The target was a DUF1653 domain-containing protein from Adhaeribacter.

Target sequence: MTLYNFNKGSHQERTILIGQHGTFLADRPGNQYRVCLYHMGEFYAEAYYQVKNNRLELVRGFKNQEFLEPYLDKIILPDIC

Starting binder sequence: HLKKRIKKLKKKIKKLEKKLEEEEDEKKFAYLLRDFVLYAVALNKLQKKAKKLGDKDVEEVSFEEFEKKSSEFHKAFKEKKKQ

Computed backbone of the complex, before any changes:
Amino acid sequence: MTLYNFNKGSHQERTILIGQHGTFLADRPGNQYRVCLYHMGEFYAEAYYQVKNNRLELVRGFKNQEFLEPYLDKIILPDIC
Amino acid sequence: HLKKRIKKLKKKIKKLEKKLEEEEDEKKFAYLLRDFVLYAVALNKLQKKAKKLGDKDVEEVSFEEFEKKSSEFHKAFKEKKKQ
């Protein structure tokens, strides 16, 4: 499955695809959201849930590594932090 | 200093690659895959920093190569689960 085809669907359809193809990697807080990161094979996906009601607000796919940078605090880096 | 950190990251990533090939537990696999992806991001950032400082001795492994590997690990694990 490609990023292009993933982004053609609704957020609910994207959630189904995450269940079929995805591997949960990590989560992070995002102000009023809990953000969940998934590996989709050839790309990554983030699902944004409102903290107040746990309602799905947004699902987006991406390939750019810069969007992975917020998760770097999940690992222990040698002599770096 | 940067060379030492890069060398340590490459070594850690190689260990993760071996574990990813052998892991059959979905929860443990997901943890290993997370670390692999994130250590690869960190390595790429350090390699770019070293290159900006003019260090010609740093062997650069492209992030695209790591993305290909992570995709292959993911695909191989999903194939195992179909059986």
């Amino acid at each position: 499955m490609t990023l292009y085809n993933f982004n053609k669907g609704s957020h609910q359809e994207r959630t189904i695809l995450i269940g079929q193809h995805g591997t949960f990697l990590a989560d992070r807080p995002g102000n009023q959201y809990r953000v969940c990161l998934y590996h989709m094979g050839e790309f990554y996906a983030e699902a944004y849930y409102q903290v107040k009601n746990n309602r799905l607000e947004l699902v987006r796919g991406f390939k750019n590594q810069e969007f992975l940078e917020p998760y770097l605090d999940k690992i222990i880096l040698p002599d770096i932090c | 200093h940067l060379k030492k950190r890069i060398k340590k990251l490459k070594k850690k990533i190689k260990k993760l690659e071996k574990k990813l090939e052998e892991e059959e537990d979905e929860k443990k696999f997901a943890y290993l895959l997370r670390d692999f992806v994130l250590y690869a991001v960190a390595l790429n950032k350090l390699q770019k920093k070293a290159k900006k400082l003019g260090d010609k001795d740093v062997e650069e492994v492209s992030f695209e190569e790591f993305e290909k590997k992570s995709s292959e690990f993911h695909k191989a694990f999903k194939e195992k689960k179909k059986q």

All structures and binding effects described here were predicted by a model, and none is an experimental finding.

## Variant 1: K45N+E67D

Binder Lys45, on helix 2, formed a salt bridge with target Glu69 and lay against Leu72, while binder Glu67, on helix 3, grazed target Tyr44. In the prediction, these mutations seemed not to matter for binding, and the starting design remained the parent. Asn45 hardly reached the target, but Asp67 hydrogen-bonded to Tyr44. Either the bridge contributed little or the new bond offset its loss.

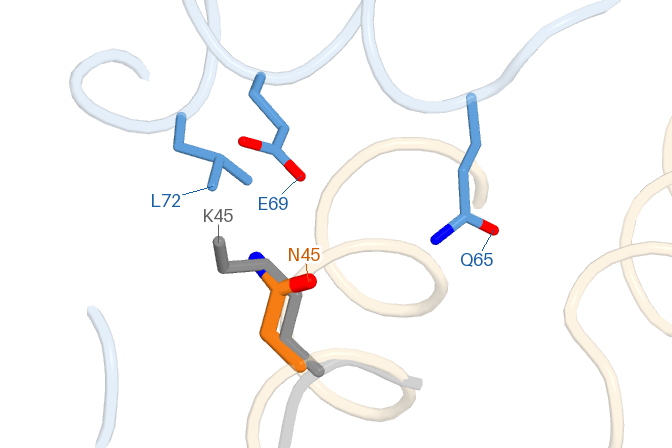
K45N beside target Gln65, Glu69 and Leu72, with the old side chain gray, the new one orange and target residues blue. Here and below, any dashes link polar atoms that lie close in one sampled model; a bond that most other predictions lack is treated as absent in the text.

## Variant 2: L38I+L46F+F63R

On binder helix 2, Leu38 nestled against target Tyr71, Leu72 and Ile75, and Leu46 had no steady partner. Phe63, on helix 3, rested on target Gln65. The predicted verdict was weaker binding. Ile38 and Arg63 kept the same partners and Phe46 found none, but binder Lys8 lost its salt bridge to target Asp79. Altered branching at 38 or charge replacing a ring at 63 may have spoiled the fit.

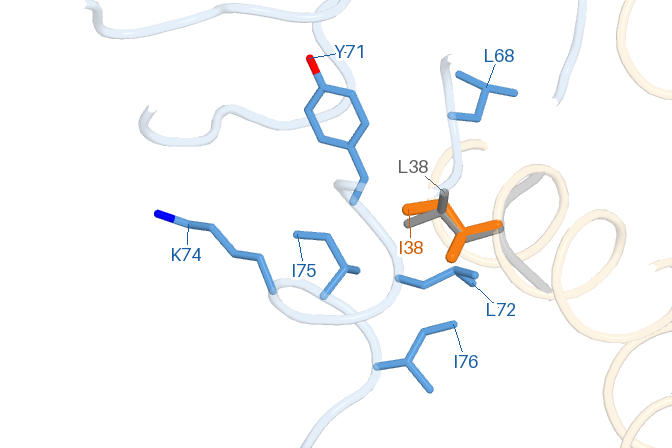
L38I among target Tyr71, Leu72 and Ile75.

## Variant 3: L33A+F63V

Binder Leu33, on helix 2, covered target Leu25 and His39, and binder Phe63 met target Gln65. As modeled, the mutations appeared to impair binding severely. Ala33 only skimmed His39 and Tyr44, Val63 still touched Gln65, and contacts shifted elsewhere. Shrinking two hydrophobic side chains probably left the interface underfilled, though their effects could not be separated.

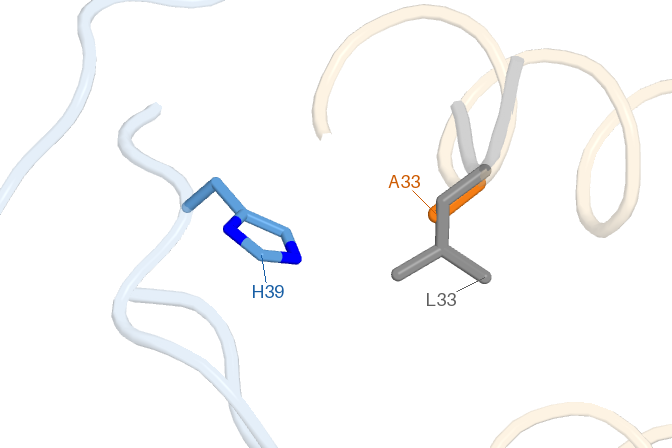
L33A near target His39, with the old binder superimposed on the new pose.

## Variant 4: R34K+L46F

Binder Arg34, on helix 2, lay across target Leu25 and Ala26 and hydrogen-bonded to the Lys74 backbone. Binder Leu46 had no regular contact. The variant behaved computationally as the parent's equal. Lys34, also long and positive, retained Leu25 and the backbone bond, while Phe46 brushed target Leu77. This tolerance pointed to L38I or F63R as the liability in variant 2.

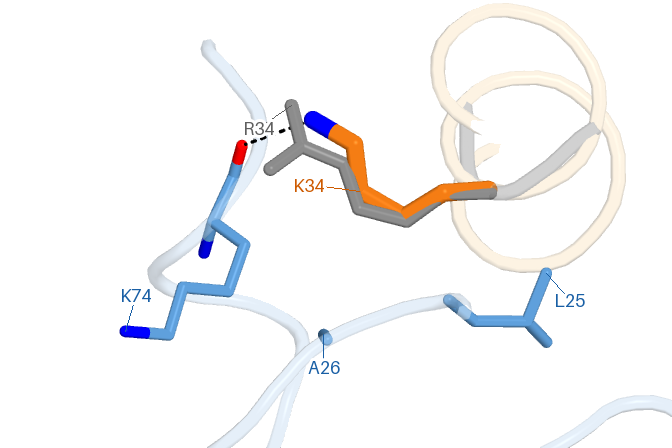
R34K with target Leu25, Ala26 and Lys74.

## Variant 5: K45E+F63M+E67K

In the parent, binder Lys45 paired with target Glu69, Phe63 leaned on target Gln65, and Glu67 skimmed target Tyr44. Predicted binding was far poorer than the parent's. No reliable pose emerged, so new contacts could not be read. Glu45 might have repelled Glu69, which the neutral asparagine of variant 1 would not, but the second charge reversal and the lost ring were also suspects.

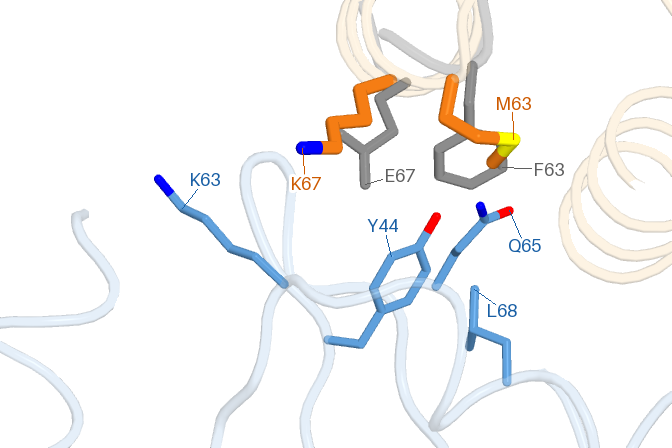
E67K and F63M near target Tyr44, Gln65 and Leu68, with the variant overlaid on the earlier design's pose.

## Variant 6: R5K+S70A

Binder Arg5, on helix 1, touched target Asp79 and Ile80 and hydrogen-bonded to the Asp79 backbone. Binder Ser70, on helix 3, hydrogen-bonded to target His39. The pair seemed to make no difference to modeled binding. Lys5 kept only Ile80, and Ala70 scarcely met His39, which bonded to binder Glu67 instead. Neither original hydrogen bond looked essential.

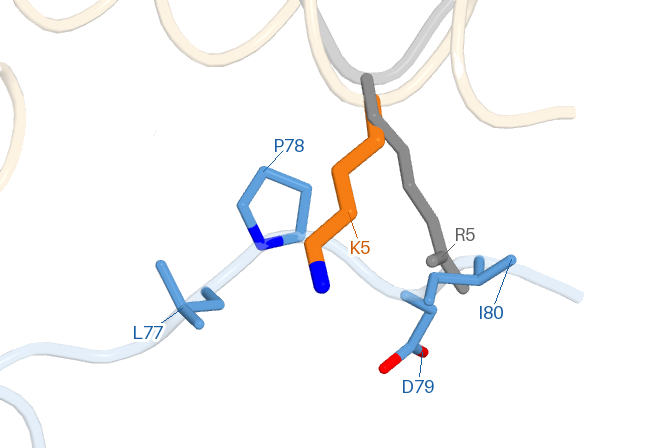
R5K beside target Asp79 and Ile80.

## Variant 7: V41Q+L46S+K78N

Binder Val41, on helix 2, sat against target Leu68 and Leu72, and binder Leu46 lacked a partner. Lys78, on helix 3, hydrogen-bonded to the target Gly22 backbone. The prediction came out worse. Gln41 kept both leucines, reached Gln65 and bonded to Glu69, whereas Asn78 lost Gly22 and Ser46 stayed out of contact. Placing a polar amide against leucines, or shortening residue 78, may have cost more than the new bond returned.

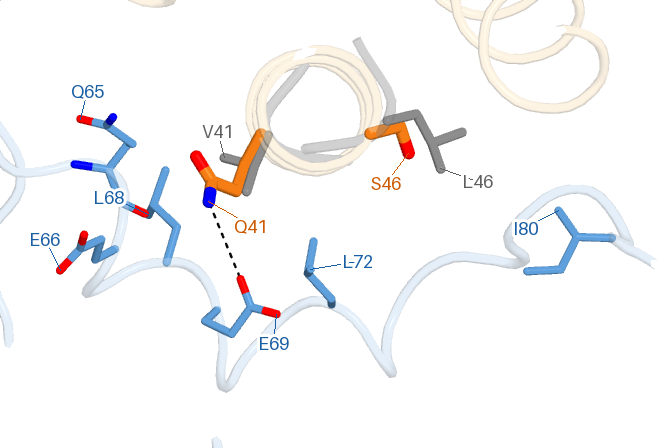
V41Q and L46S, with target Gln65, Leu68, Glu69 and Leu72.

## Variant 8: A30G+F63Y

Binder Ala30, on helix 2, lightly touched target Thr23, Phe24 and Leu25, while binder Phe63 rested on target Gln65. These mutations appeared to enhance modeled binding, and the variant became the parent.

Gly30 and Tyr63 kept the same partners. Elsewhere, binder Lys12, Phe29 and His74 gained packing against target Pro78, Thr23 and Met40, respectively, although binder Leu9 slipped off Pro78 and binder Arg34 lost its backbone bond. Removing a methyl group may have let helix 2 settle closer, and tyrosine preserved the ring while adding a hydroxyl suited to polar surroundings. Neither mutation was tested alone.

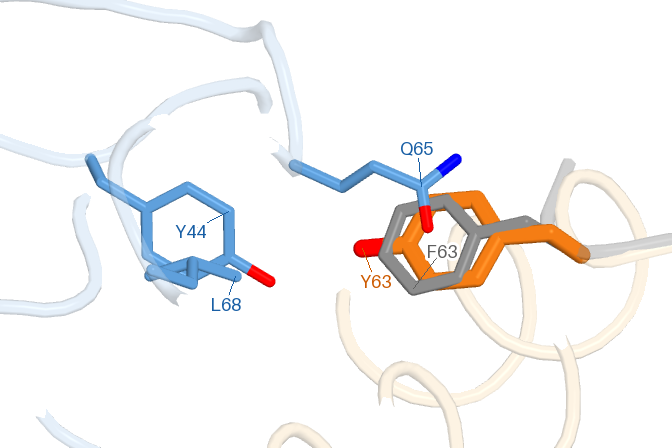
F63Y with target Tyr44, Gln65 and Leu68.

## Variant 9: L9M+K78R

Binder Leu9, on helix 1, now only brushed target Leu77, and binder Lys78 bonded to the target Gly22 backbone. The variant was predicted to bind much like the parent, which was retained. Met9 reached target Pro78 as binder Lys12 left it. Arg78 kept its bond, added another to the target Gln20 backbone and lay against His21. Extra contacts at these edges evidently brought little net benefit.

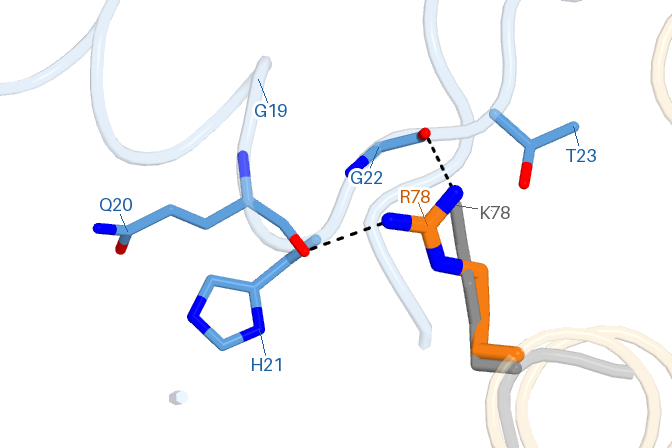
K78R alongside target Gln20, His21 and Gly22.

## Variant 10: F29I+S70M

Binder Phe29, on helix 2, pressed on target Thr23, and binder Ser70 bonded to target His39. Computed binding fell far below the parent's. Ile29 lost steady contact, Met70 merely grazed His39 and Tyr44, and binder Asn44 lost its bond to target Gln65. Since alanine had been tolerated at 70, methionine's bulk or the missing ring at 29 was a likelier cause than the missing hydroxyl.

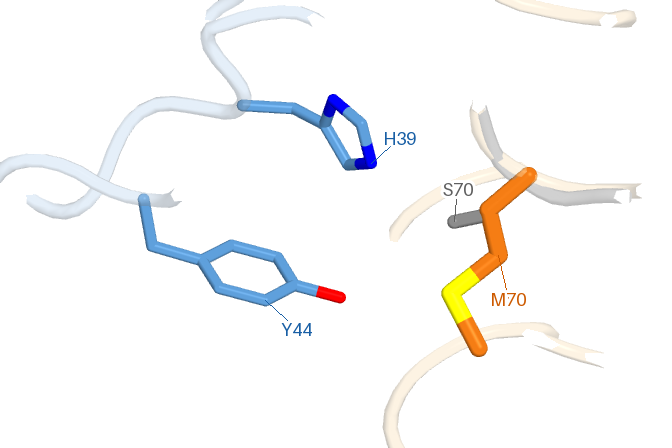
S70M next to target His39 and Tyr44.

## Variant 11: H1S+K4M+L9I

Binder His1, at the N-terminus, and Lys4, on helix 1, had no steady target contacts, and Leu9 just reached target Leu77. Together the mutations seemed to help predicted binding, and this variant became the parent. Ser1 and Met4 remained unengaged, while Ile9 packed against target Pro78 and binder Leu38 gained target Lys74. Hydrophobic contact suits a proline ring, but variant 9 had made the same contacts without benefit, so they did not fully explain the gain.

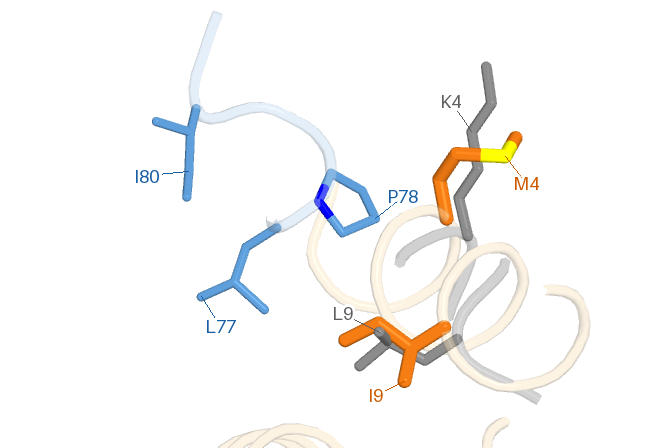
L9I and K4M near target Leu77, Pro78 and Ile80.

## Variant 12: R5L+S70A

In the new parent, binder Arg5 lay along target Pro78 and Asp79 and bonded to the Pro78 backbone. Binder Ser70 still bonded to target His39. The model indicated no real difference in binding. Both bonds disappeared, but Leu5 stayed against Pro78 and Ala70 remained in slight contact with His39. Nonpolar contact apparently sufficed at position 5.

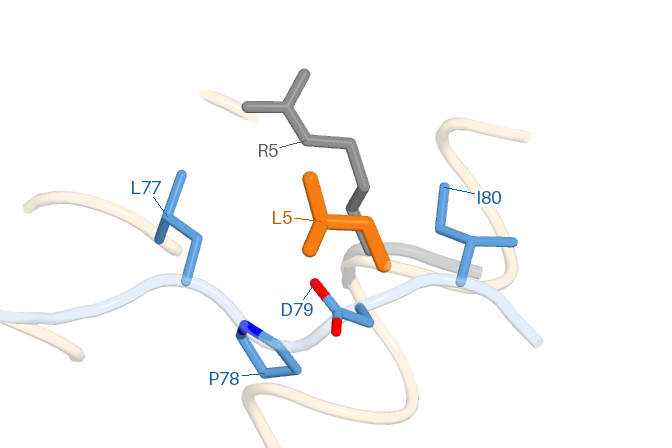
R5L with target Pro78 and Asp79.

## Variant 13: R5L+K8A+N44D

Binder Arg5 and Lys8, both on helix 1, touched target Pro78, and Asn44, on helix 2, hydrogen-bonded to target Gln65. Modeled binding appeared unaffected. Leu5 made only glancing contacts, Ala8 still met Pro78, and Asp44 preserved the bond, as a carboxylate can accept one from a glutamine amide. The two positive charges on helix 1 seemed dispensable.

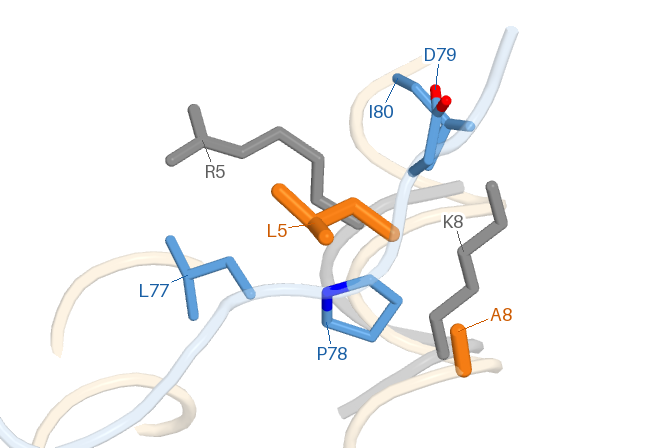
R5L and K8A beside target Leu77, Pro78 and Ile80.

## Variant 14: K8A+E22K+N44D

Binder Lys8 touched target Pro78, Glu22 on helix 1 had no target partner, and Asn44 bonded to target Gln65. In the model, the variant behaved like the parent. Ala8 and Asp44 again maintained their contacts. Lys22 found none, which probably explained why this charge reversal was tolerated.

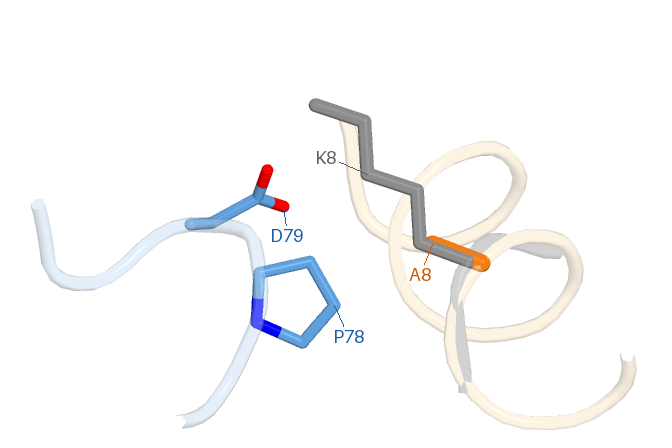
K8A near target Pro78 and Asp79.

## Variant 15: K8R+D35W

Binder Lys8 rested on target Pro78, and Asp35, on helix 2, on target Ile75. Binding was predicted to be weaker than the parent's. Arg8 traded Pro78 for a bond to the target Asp79 backbone, and Trp35 stayed on Ile75. However, binder Ile9 lost Pro78, and binder Arg34 and Leu38 lost target Lys74. The larger side chains, perhaps especially the indole, may have displaced their neighbors.

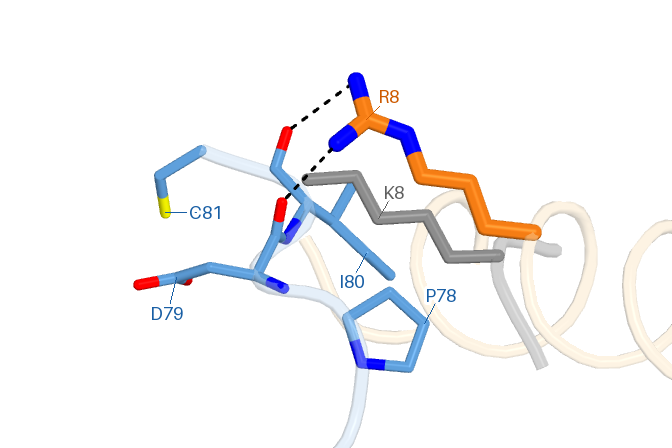
K8R with target Pro78 and Asp79.

## Variant 16: R5L+K8A

Binder Arg5 contacted target Pro78 and Asp79, and binder Lys8 shared Pro78. Replacing both seemed inconsequential for predicted binding. Ala8 held Pro78, while Leu5 and binder Met4 settled against target Ile80. This stretch of the target apparently accepted several nonpolar arrangements.

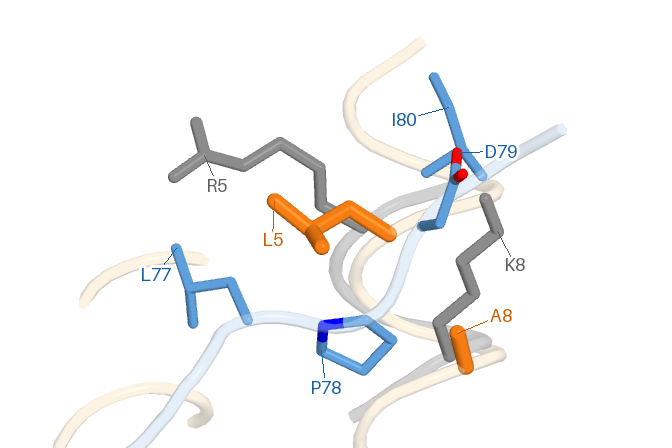
R5L and K8A alongside target Pro78, Asp79 and Ile80.

## Variant 17: R5L+L46A

Binder Arg5 bonded to the target Pro78 backbone, whereas binder Leu46 made no lasting contact. The computed result was again a tie with the parent. Leu5 leaned on Pro78 and Ala46 touched nothing steadily, suggesting that position 46 contributed little to recognition.

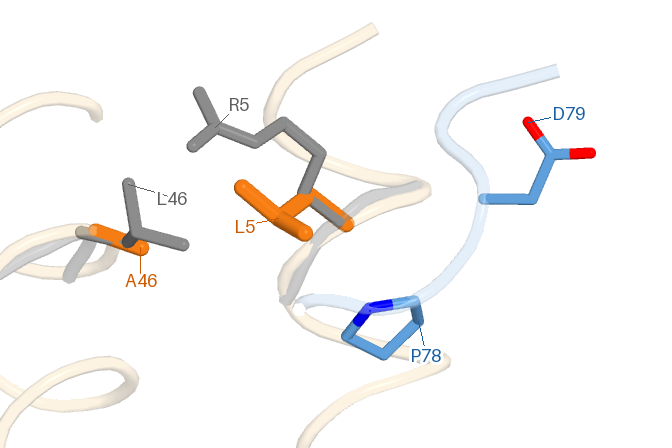
R5L next to target Pro78 and Asp79.

## Variant 18: D57G+E60I+S70A

Binder Asp57 and Glu60 lay in the loop before helix 3, without steady target contacts, and Ser70 bonded to target His39. The mutations appeared to leave modeled binding unchanged. The loop stayed uninvolved and Ala70 only brushed His39. Binder Glu67 bonded to target His39 and Tyr44, and binder Tyr63 to Tyr44, possibly offsetting losses that included the bond from binder Asn44 to target Gln65.

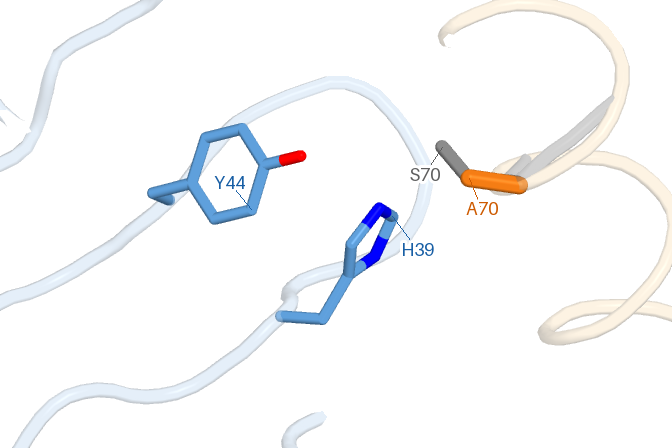
S70A with target His39 and Tyr44.

## Variant 19: D57G+S70A

Binder Asp57 had no target partner, and binder Ser70 was hydrogen-bonded to target His39. The variant was predicted to be an equivalent binder. Gly57 made no contact, Ala70 grazed His39, and binder Lys75 formed a salt bridge with target Glu42. No replacement bond to His39 arose, again suggesting that the serine hydroxyl was optional.

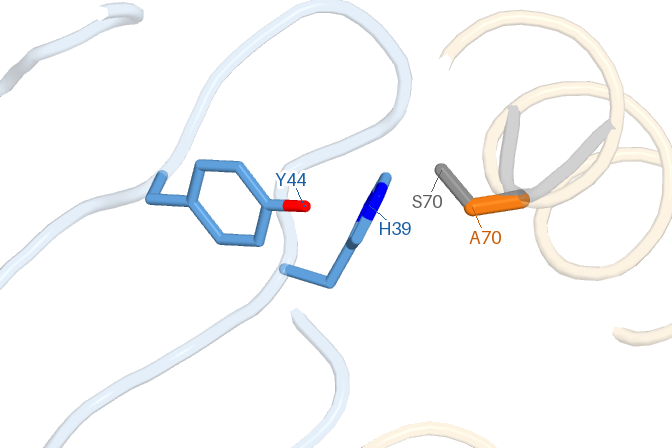
S70A close to target His39 and Tyr44.

## What the predictions favored

The best design was variant 11, which carried H1S+K4M+L9I+A30G+F63Y. It had a confidently modeled interface and was predicted to bind better than the starting design.

Final binder sequence: SLKMRIKKIKKKIKKLEKKLEEEEDEKKFGYLLRDFVLYAVALNKLQKKAKKLGDKDVEEVSYEEFEKKSSEFHKAFKEKKKQ

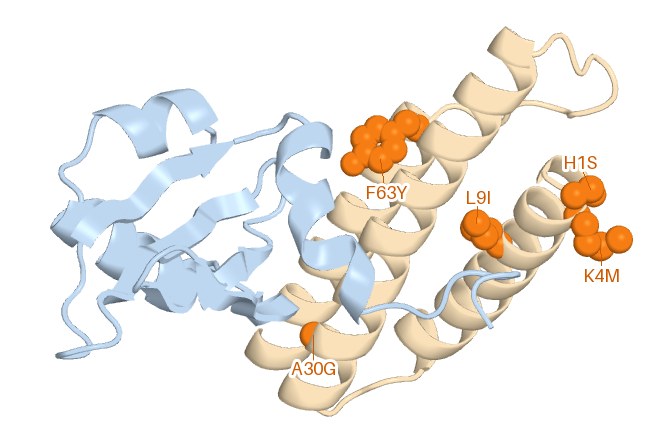
The final complex, with the target pale blue, the binder pale orange and side chains that differ from the start as orange spheres.

The predictions favored a hydrophobic face on binder helix 2: Leu33 against target Leu25 and His39, Leu38 against Tyr71, Leu72 and Ile75, and Val41 against Leu68 and Leu72. Binder Val37 met target Tyr44, binder Tyr39 engaged target residues 75 to 77, and binder His74 hydrogen-bonded to target His21, Thr23 and His39, though these three binder positions were never varied.

Around this core, the better models had aromatic rings at binder positions 29 and 63, small residues at 30 and 70, long basic side chains at 34 and 78, and a hydrogen-bonding group at 44. Helix 1 met target Pro78 with nonpolar surface, including Ile9, and did not need positive charge at 5 or 8.

Changes to avoid, all inferred from combined mutations, were shrinking binder residue 33, altering the branching at 38, making 41 polar, removing either ring, adding bulk at 35 or 70, and placing an acid at 45 opposite target Glu69. Added hydrogen bonds alone did not reliably improve predicted binding, and preserving the close hydrophobic fit appeared to matter more.